Student: A tryptophan stands out among the loops at this site on a family 3 carbonic anhydrase from Pseudomonadota, and an 88-residue minibinder lies against it.

The target sequence is MIYELDGIAPELAEDTWVAPDANLIGRVVLEAGASVWFGATLRGDNEEIRIGVGSNVQENSVFHTDMGYPLQVGRDCTIGHKAMLHGCTIGDGSLIGSGGDGAQWRADRAGVPESGPVR

The starting binder is GSIKRIESVEEALEYAEEMIDEKLEENGLEIEDYSFEEPVFMVGDFKFGVMKNKNRLEIGMTSEKDGEETYLHFVYNKKTKILFIEEN

The two are predicted to dock like this:
């Protein structure tokens, strides 16, 4: 399901794949070849959620953003089942394990990468 | 997750089918005709997705019962010939 919020709808590039029961809301950008799998929810109501080229967001993952904290997934990433990500930056070629608020790179105001749960 | 080296897309599909059939049987489902030509389909309570492009093959199957998720997810990279498998 694809939802407009505040006049902004998700943008899907070529060769993207979105499961019928996945929910994309507002400021969501899927770059070429990106995919979003069953039951995943990407809610870009504050800042942009961007899924890089060829990256997958697997089943039942939940993505959200806060003001000043966009969520960016690099190219060729695998975001495992039930991942919960919030306002963070995931570097190219990353693997986030299933069930994880696992290792992730956070874009903080100091620019220093930190791994750990994102609040 | 596990990693397998698979020489072709055809072999990756065969490997995936064998694991999928076993998972379906373990969950009490009768194996029916299915193919990876449909982008979305059902076998029993399992939802299947098949994504194919020039660089990758991905196959996902998932079911959730009583808060428990059962799944297989296959990612085959056509350049590196690596099949990544995630399961529960």

Tutor: All structures and binding outcomes here are computed predictions, with no laboratory measurement behind them. Each trial makes substitutions in the binder and is compared with the parent, the best design so far.

Student: The first trial combines F84L and E86Q. Binder Phe84 grazes target Thr78, and Glu86 hydrogen-bonds to target Ser98. Will the binder engage more strongly?

Tutor: No, about as strongly in the prediction, so the parent stays. Leu84 packs against Thr78, while Gln86 bonds to target Gln58 and Ser98 but loses the Ser98 backbone bond. The gains and losses may cancel.

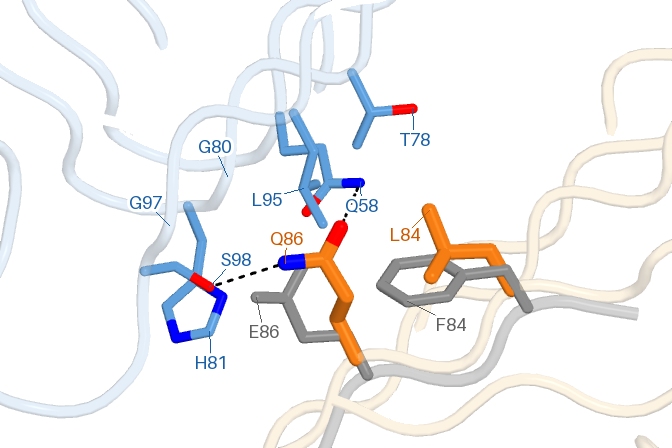
E86Q and F84L near target Gln58, Thr78 and Ser98, with old side chains gray, new ones orange and target residues blue. Dashes in these pictures mark polar contacts in a single prediction; some don't hold up in repeat predictions, and the text doesn't count them.

Student: Next come K47S, G49V and E64Y. Lys47 forms a salt bridge with target Asp21 and rests on Phe38. Gly49 skims target Trp17, Trp37 and Phe38, and Glu64 brushes target Lys82. Are these worth keeping?

Tutor: No, predicted binding declines sharply, and no reliable arrangement of the complex emerges. Serine cannot replace the salt bridge, and valine may crowd the aromatic rings, but their effects cannot be separated.

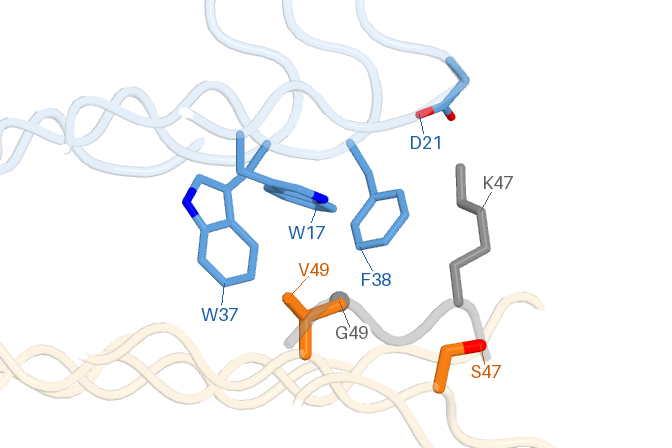
G49V and K47S near target Trp17, Asp21, Trp37 and Phe38.

Student: Suppose G49M, M51L and E69L are present. Besides Gly49, that changes Met51, which lies against target Trp17, Gly33 and Trp37, and Glu69, which hydrogen-bonds to target Asn60 and His81. Is this a poorer binder?

Tutor: Yes, a far poorer one by prediction, with its placement uncertain. Leucine cannot make Glu69's hydrogen bonds, and methionine needs much more room than glycine. Either could contribute, as could M51L.

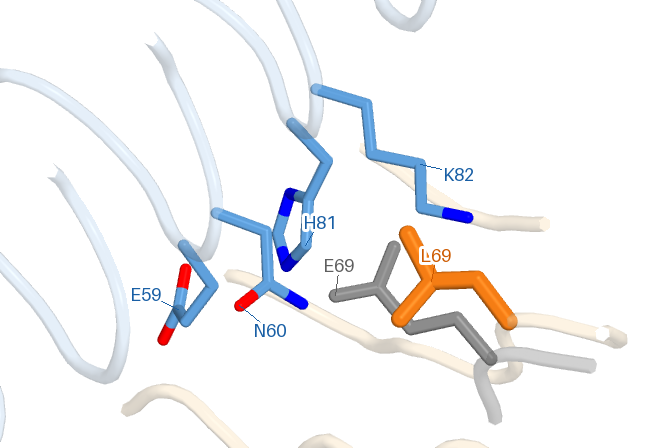
E69L near target Asn60, His81 and Lys82.

Student: What do you expect from K47R with E58R? Lys47 pairs with target Asp21, while binder Glu58 packs against target Trp37 and Asn56 and hydrogen-bonds to the latter.

Tutor: They probably weaken binding. Both arginines keep the old contacts, and binder Glu64 gains a salt bridge to target Lys82, though binder Glu86 loses a bond to target Ser98. These shifts do not clearly explain the decline.

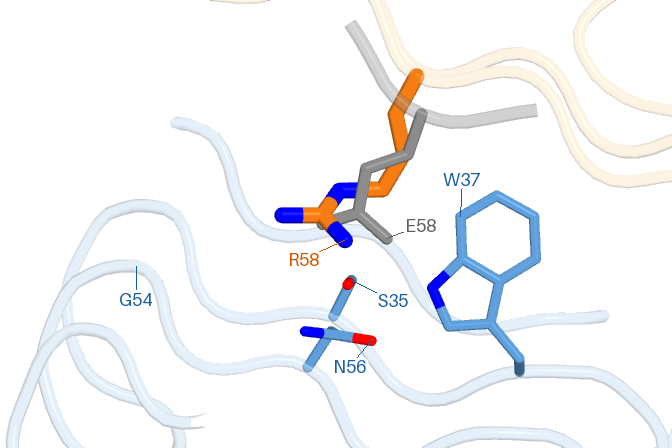
E58R near target Ser35, Trp37 and Asn56.

Student: Consider M51Y with R56M. Met51 lies against the target's tryptophans, and binder Arg56 hydrogen-bonds to the backbone of target Gly54. Is this variant better or worse than the parent?

Tutor: Worse; modelled binding drops. Tyr51 packs more widely and bonds to the backbones of target Asp15 and Gly33, but Met56 has no lasting contact, and binder Glu58 trades its bond to target Asn56 for one to Ser35. Losing the arginine's anchor may outweigh whatever tyrosine adds.

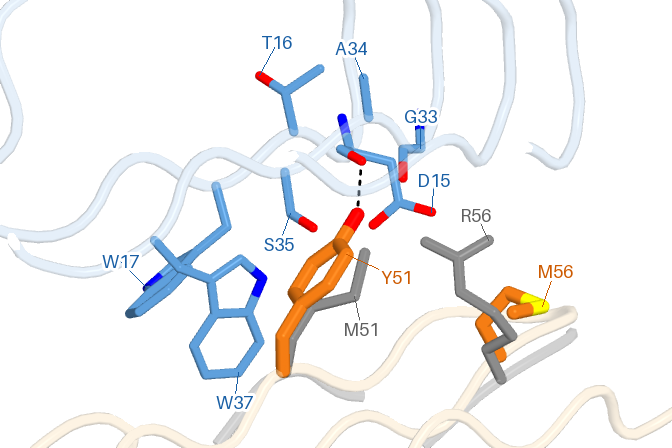
M51Y and R56M near target Asp15, Trp17, Gly33 and Trp37.

Student: Gly49 sits by the target's aromatic rings, and Tyr71 rests on target His81 and hydrogen-bonds to Ser98. Do G49Q and Y71H reduce the binder's hold?

Tutor: Yes, the predicted hold is greatly reduced, leaving no trustworthy binding geometry. The glycine's strand may lie too close to those rings to admit a side chain, although Y71H could share the blame.

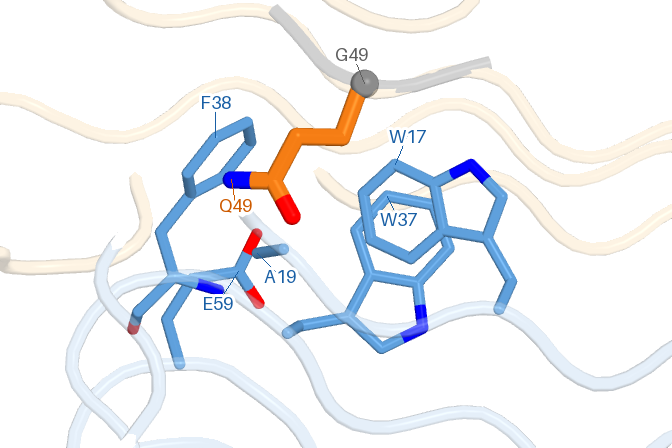
G49Q near target Trp17, Trp37 and Phe38, with the variant overlaid on the parent's pose.

Student: Will E64F and Y71E let the binder engage more strongly? Glu64 only just reaches target Lys82, while Tyr71 meets target His81 and Ser98.

Tutor: No, less strongly, the model suggests. Neither new residue keeps a stable contact, and binder Glu69 loses its bonds to target Asn60 and His81. Glutamate at 71 may pack poorly and be repelled by target Glu59.

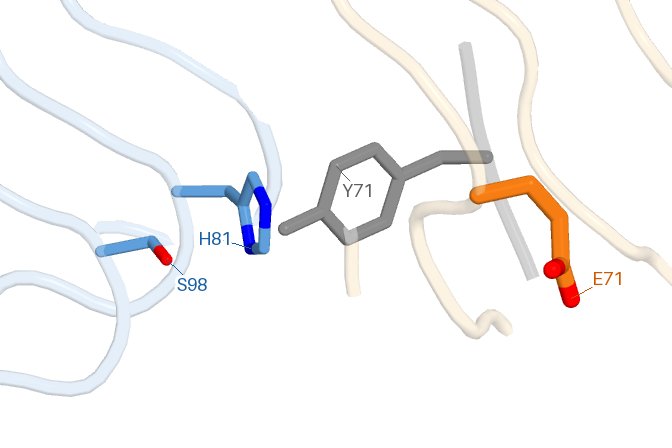
Y71E near target His81 and Ser98.

Student: Would K47V, V50L and N53Q be worth adopting? Lys47 bridges to target Asp21, Val50 lightly touches target Trp17 and Trp37, and Asn53 grazes target Gly33.

Tutor: No, computed binding falls steeply, and the binder finds no convincing position. As with serine, valine at 47 removes the charge facing Asp21. That is a plausible cause, but it is not isolated.

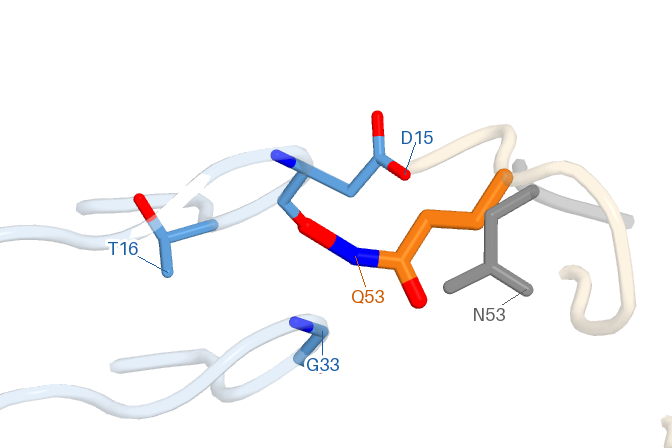
N53Q near target Asp15, Thr16 and Gly33.

Student: Suppose we have M19A and V40E. Met19, in the binder's helix, has no regular target contact, while Val40, on the second strand, packs against target Pro20 and Phe38. Does binding become poorer?

Tutor: Yes, it is predicted to. Ala19 stays out of contact, and Glu40 keeps Pro20 but loses Phe38. A charge probably suits this nonpolar patch badly, though shortening Met19 might also disturb the binder's fold.

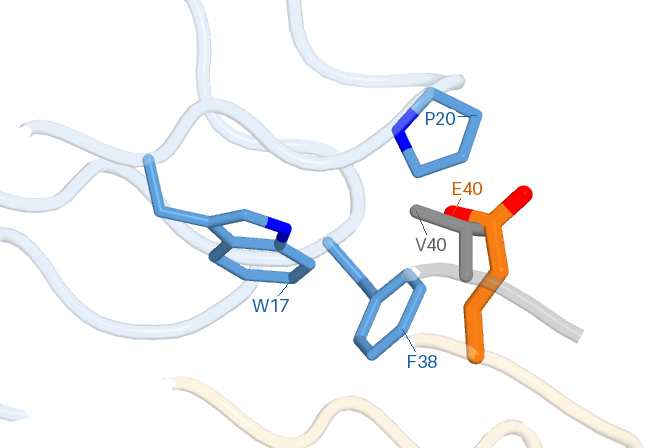
V40E near target Trp17, Pro20 and Phe38.

Student: What should G49R and E69R do? Gly49 faces the target's aromatic cluster, and Glu69 bonds to target Asn60 and His81.

Tutor: Probably weaken binding greatly; the model cannot place this variant with confidence. Arginine is likely too bulky at 49, and at 69 it puts a positive charge near target Lys82.

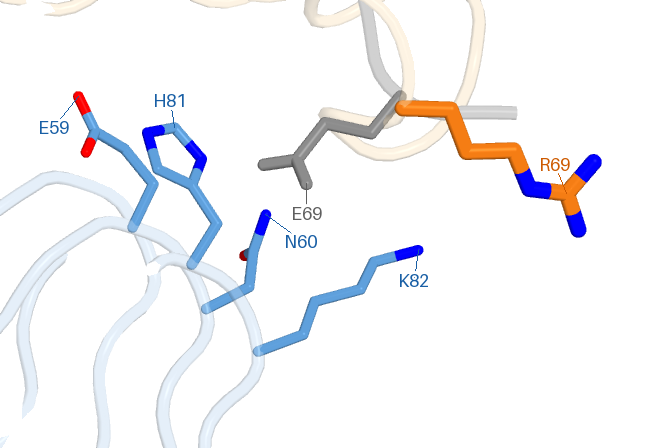
E69R near target Asn60, His81 and Lys82, with the variant overlaid on the parent's pose.

Student: Phe48 makes only glancing contact with target Phe38, as Phe84 does with target Thr78. Is a variant with F48I and F84Y better or worse?

Tutor: Better; predicted binding improves, and it becomes the parent. Ile48 remains marginal, but Tyr84 packs against target Thr78 and Leu95, and binder Val40 now reaches target Trp17. Tyrosine's longer reach may help, although F48I could also adjust how the sheet sits.

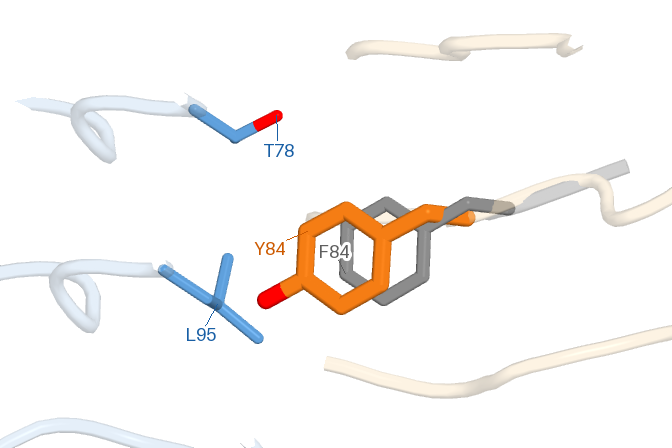
F84Y near target Thr78 and Leu95.

Student: In this parent, do G49R and Y84Q reduce the hold? Gly49 lies by the target's rings, and Tyr84 covers target Thr78 and Leu95.

Tutor: Yes, the modelled hold is far weaker, with no dependable pose. Glutamine gives up the aromatic surface at 84. Still, every replacement of Gly49 so far accompanies a large drop, whatever else changes, which points to crowding there.

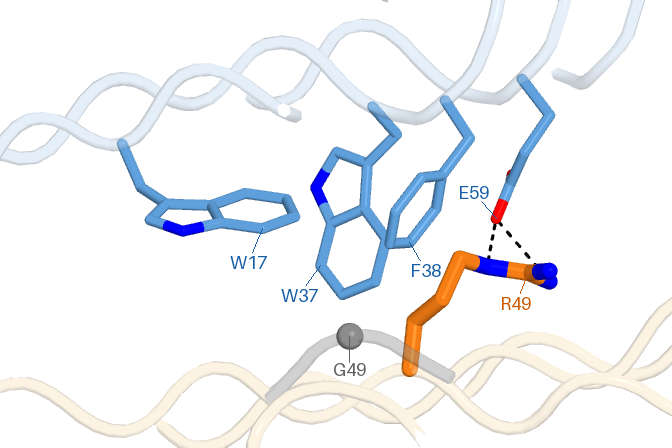
G49R near target Trp17, Trp37 and Phe38.

Student: Will I20L and V50M strengthen engagement? Ile20 is a helix residue with no steady target contact, and in this parent the backbone of Val50 hydrogen-bonds to target Trp17.

Tutor: No, the binder is expected to engage less strongly. Leu20 makes no lasting contact either, and Met50 merely brushes target Trp17 and Trp37, without the backbone bond. Valine's branched side chain favors strands, so it may position that backbone better.

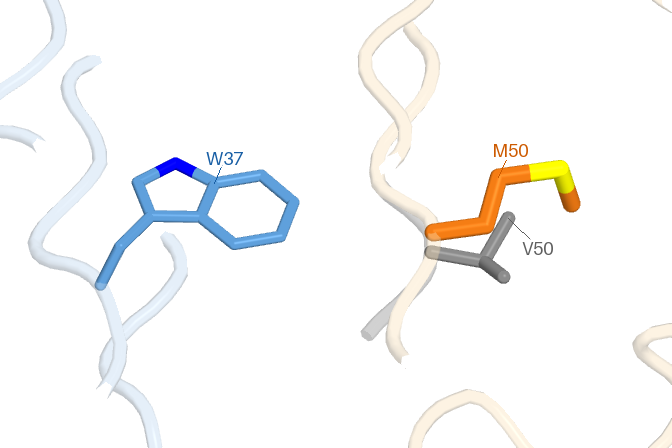
V50M near target Trp37.

Student: Binder Glu58 now packs against and hydrogen-bonds to target Trp37 and Asn56, and Tyr84 rests on target Thr78 and Leu95. Are E58Y and Y84E worth keeping?

Tutor: No, predicted binding declines greatly. Tyr58 packs against target Trp17, Ser35 and Trp37 and bonds to the Gly33 backbone, while Glu84 loses contact. Binder Val40 and Val50 let go of target Trp17, and Arg56 loses its bond to target Gly54. The bulky ring may push the binder out of register, with lost packing at 84 adding to the cost.

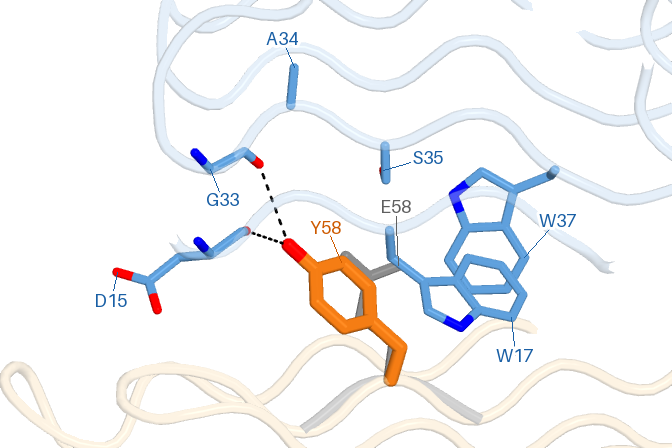
E58Y near target Trp17, Gly33, Ser35 and Trp37, with the parent overlaid on the new pose.

Student: Suppose I6L and Y71I are present. Ile6, on the first strand, has no persistent target contact, and Tyr71 touches target His81 and bonds to Ser98. Is this a poorer binder?

Tutor: No, a better one in the prediction, and it becomes the parent. Leu6 stays off the interface, while Ile71 packs against target Glu59 and His81. Binder Glu58 gains a bond to target Ser35, and Thr62 loses contact with target Glu59. The Ser98 bond from 71 seems dispensable, and compact, uncharged packing may fit better, though I6L could contribute.

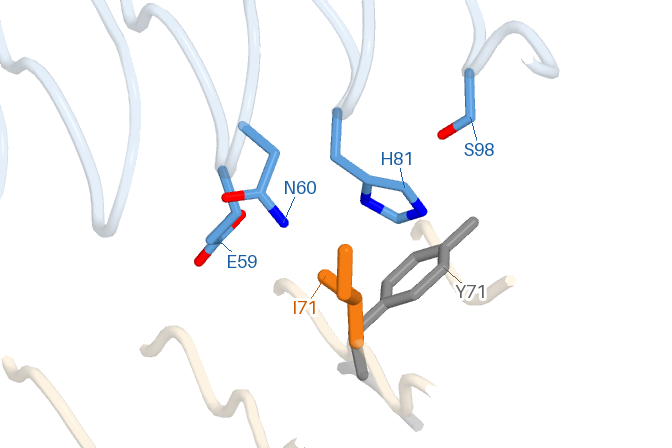
Y71I near target Glu59, His81 and Ser98.

Student: What do you expect from E11A, K52Q and T62I? Glu11 and Lys52 have no sustained target contacts, and Thr62 packs against target Phe38.

Tutor: They probably strengthen binding, and all three are carried forward. Ala11 and Gln52 remain out of contact, while Ile62 still packs against Phe38. Replacing a hydroxyl with hydrocarbon plausibly suits that ring, but the contacts alone do not show which substitution matters.

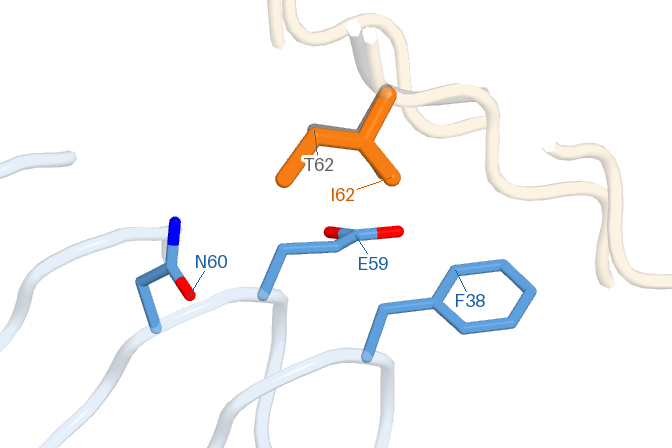
T62I near target Phe38, Glu59 and Asn60.

Student: Which design is best overall?

Tutor: That last one, carrying I6L, E11A, F48I, K52Q, T62I, Y71I and F84Y. It is predicted to bind far better than the starting design, with a confidently modelled interface.

Its sequence is GSIKRLESVEAALEYAEEMIDEKLEENGLEIEDYSFEEPVFMVGDFKIGVMQNKNRLEIGMISEKDGEETILHFVYNKKTKILYIEEN

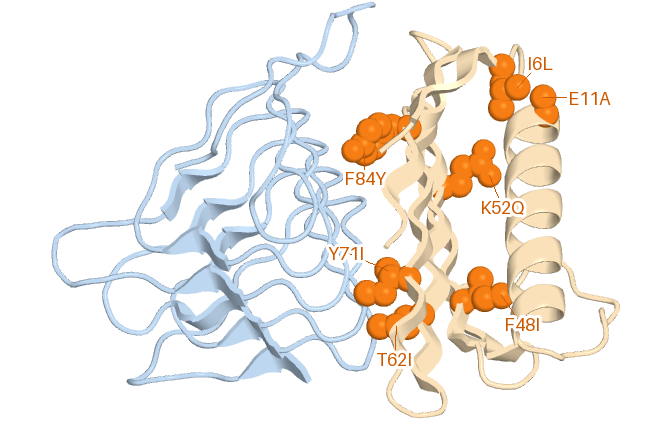
The whole final complex, with the target pale blue, the binder pale orange and side chains that differ from the start as orange spheres.

Student: So what does this target want from a binder?

Tutor: The predictions favor a sheet lying close against target Trp17, Trp37 and Phe38. Binder Val40, Met51 and Ile62 supply nonpolar packing there, Val50 offers a backbone hydrogen bond, and Gly49 appears to leave the necessary room. Further along, compact Ile71 meets target Glu59, His81 and Lys82, and aromatic Tyr84 rests on target Thr78.

Around that packing, they favor matched polar partners. Binder Lys47 pairs with target Asp21, Arg56 with the target backbone at Gly33 and Gly54, and Glu58 with target Ser35 and Trp37. Binder Glu69 meets target Asn60 and Lys82, His73 bonds to target Glu59, and Glu86 to target Ser98.

They disfavor any larger residue at binder position 49, glutamate at 40, 71 or 84, arginine or tyrosine at 58, and loss of the native charge at 47, 56 or 69. Because substitutions always come in groups here, each preference is an inference, with the most consistent support for keeping glycine at 49.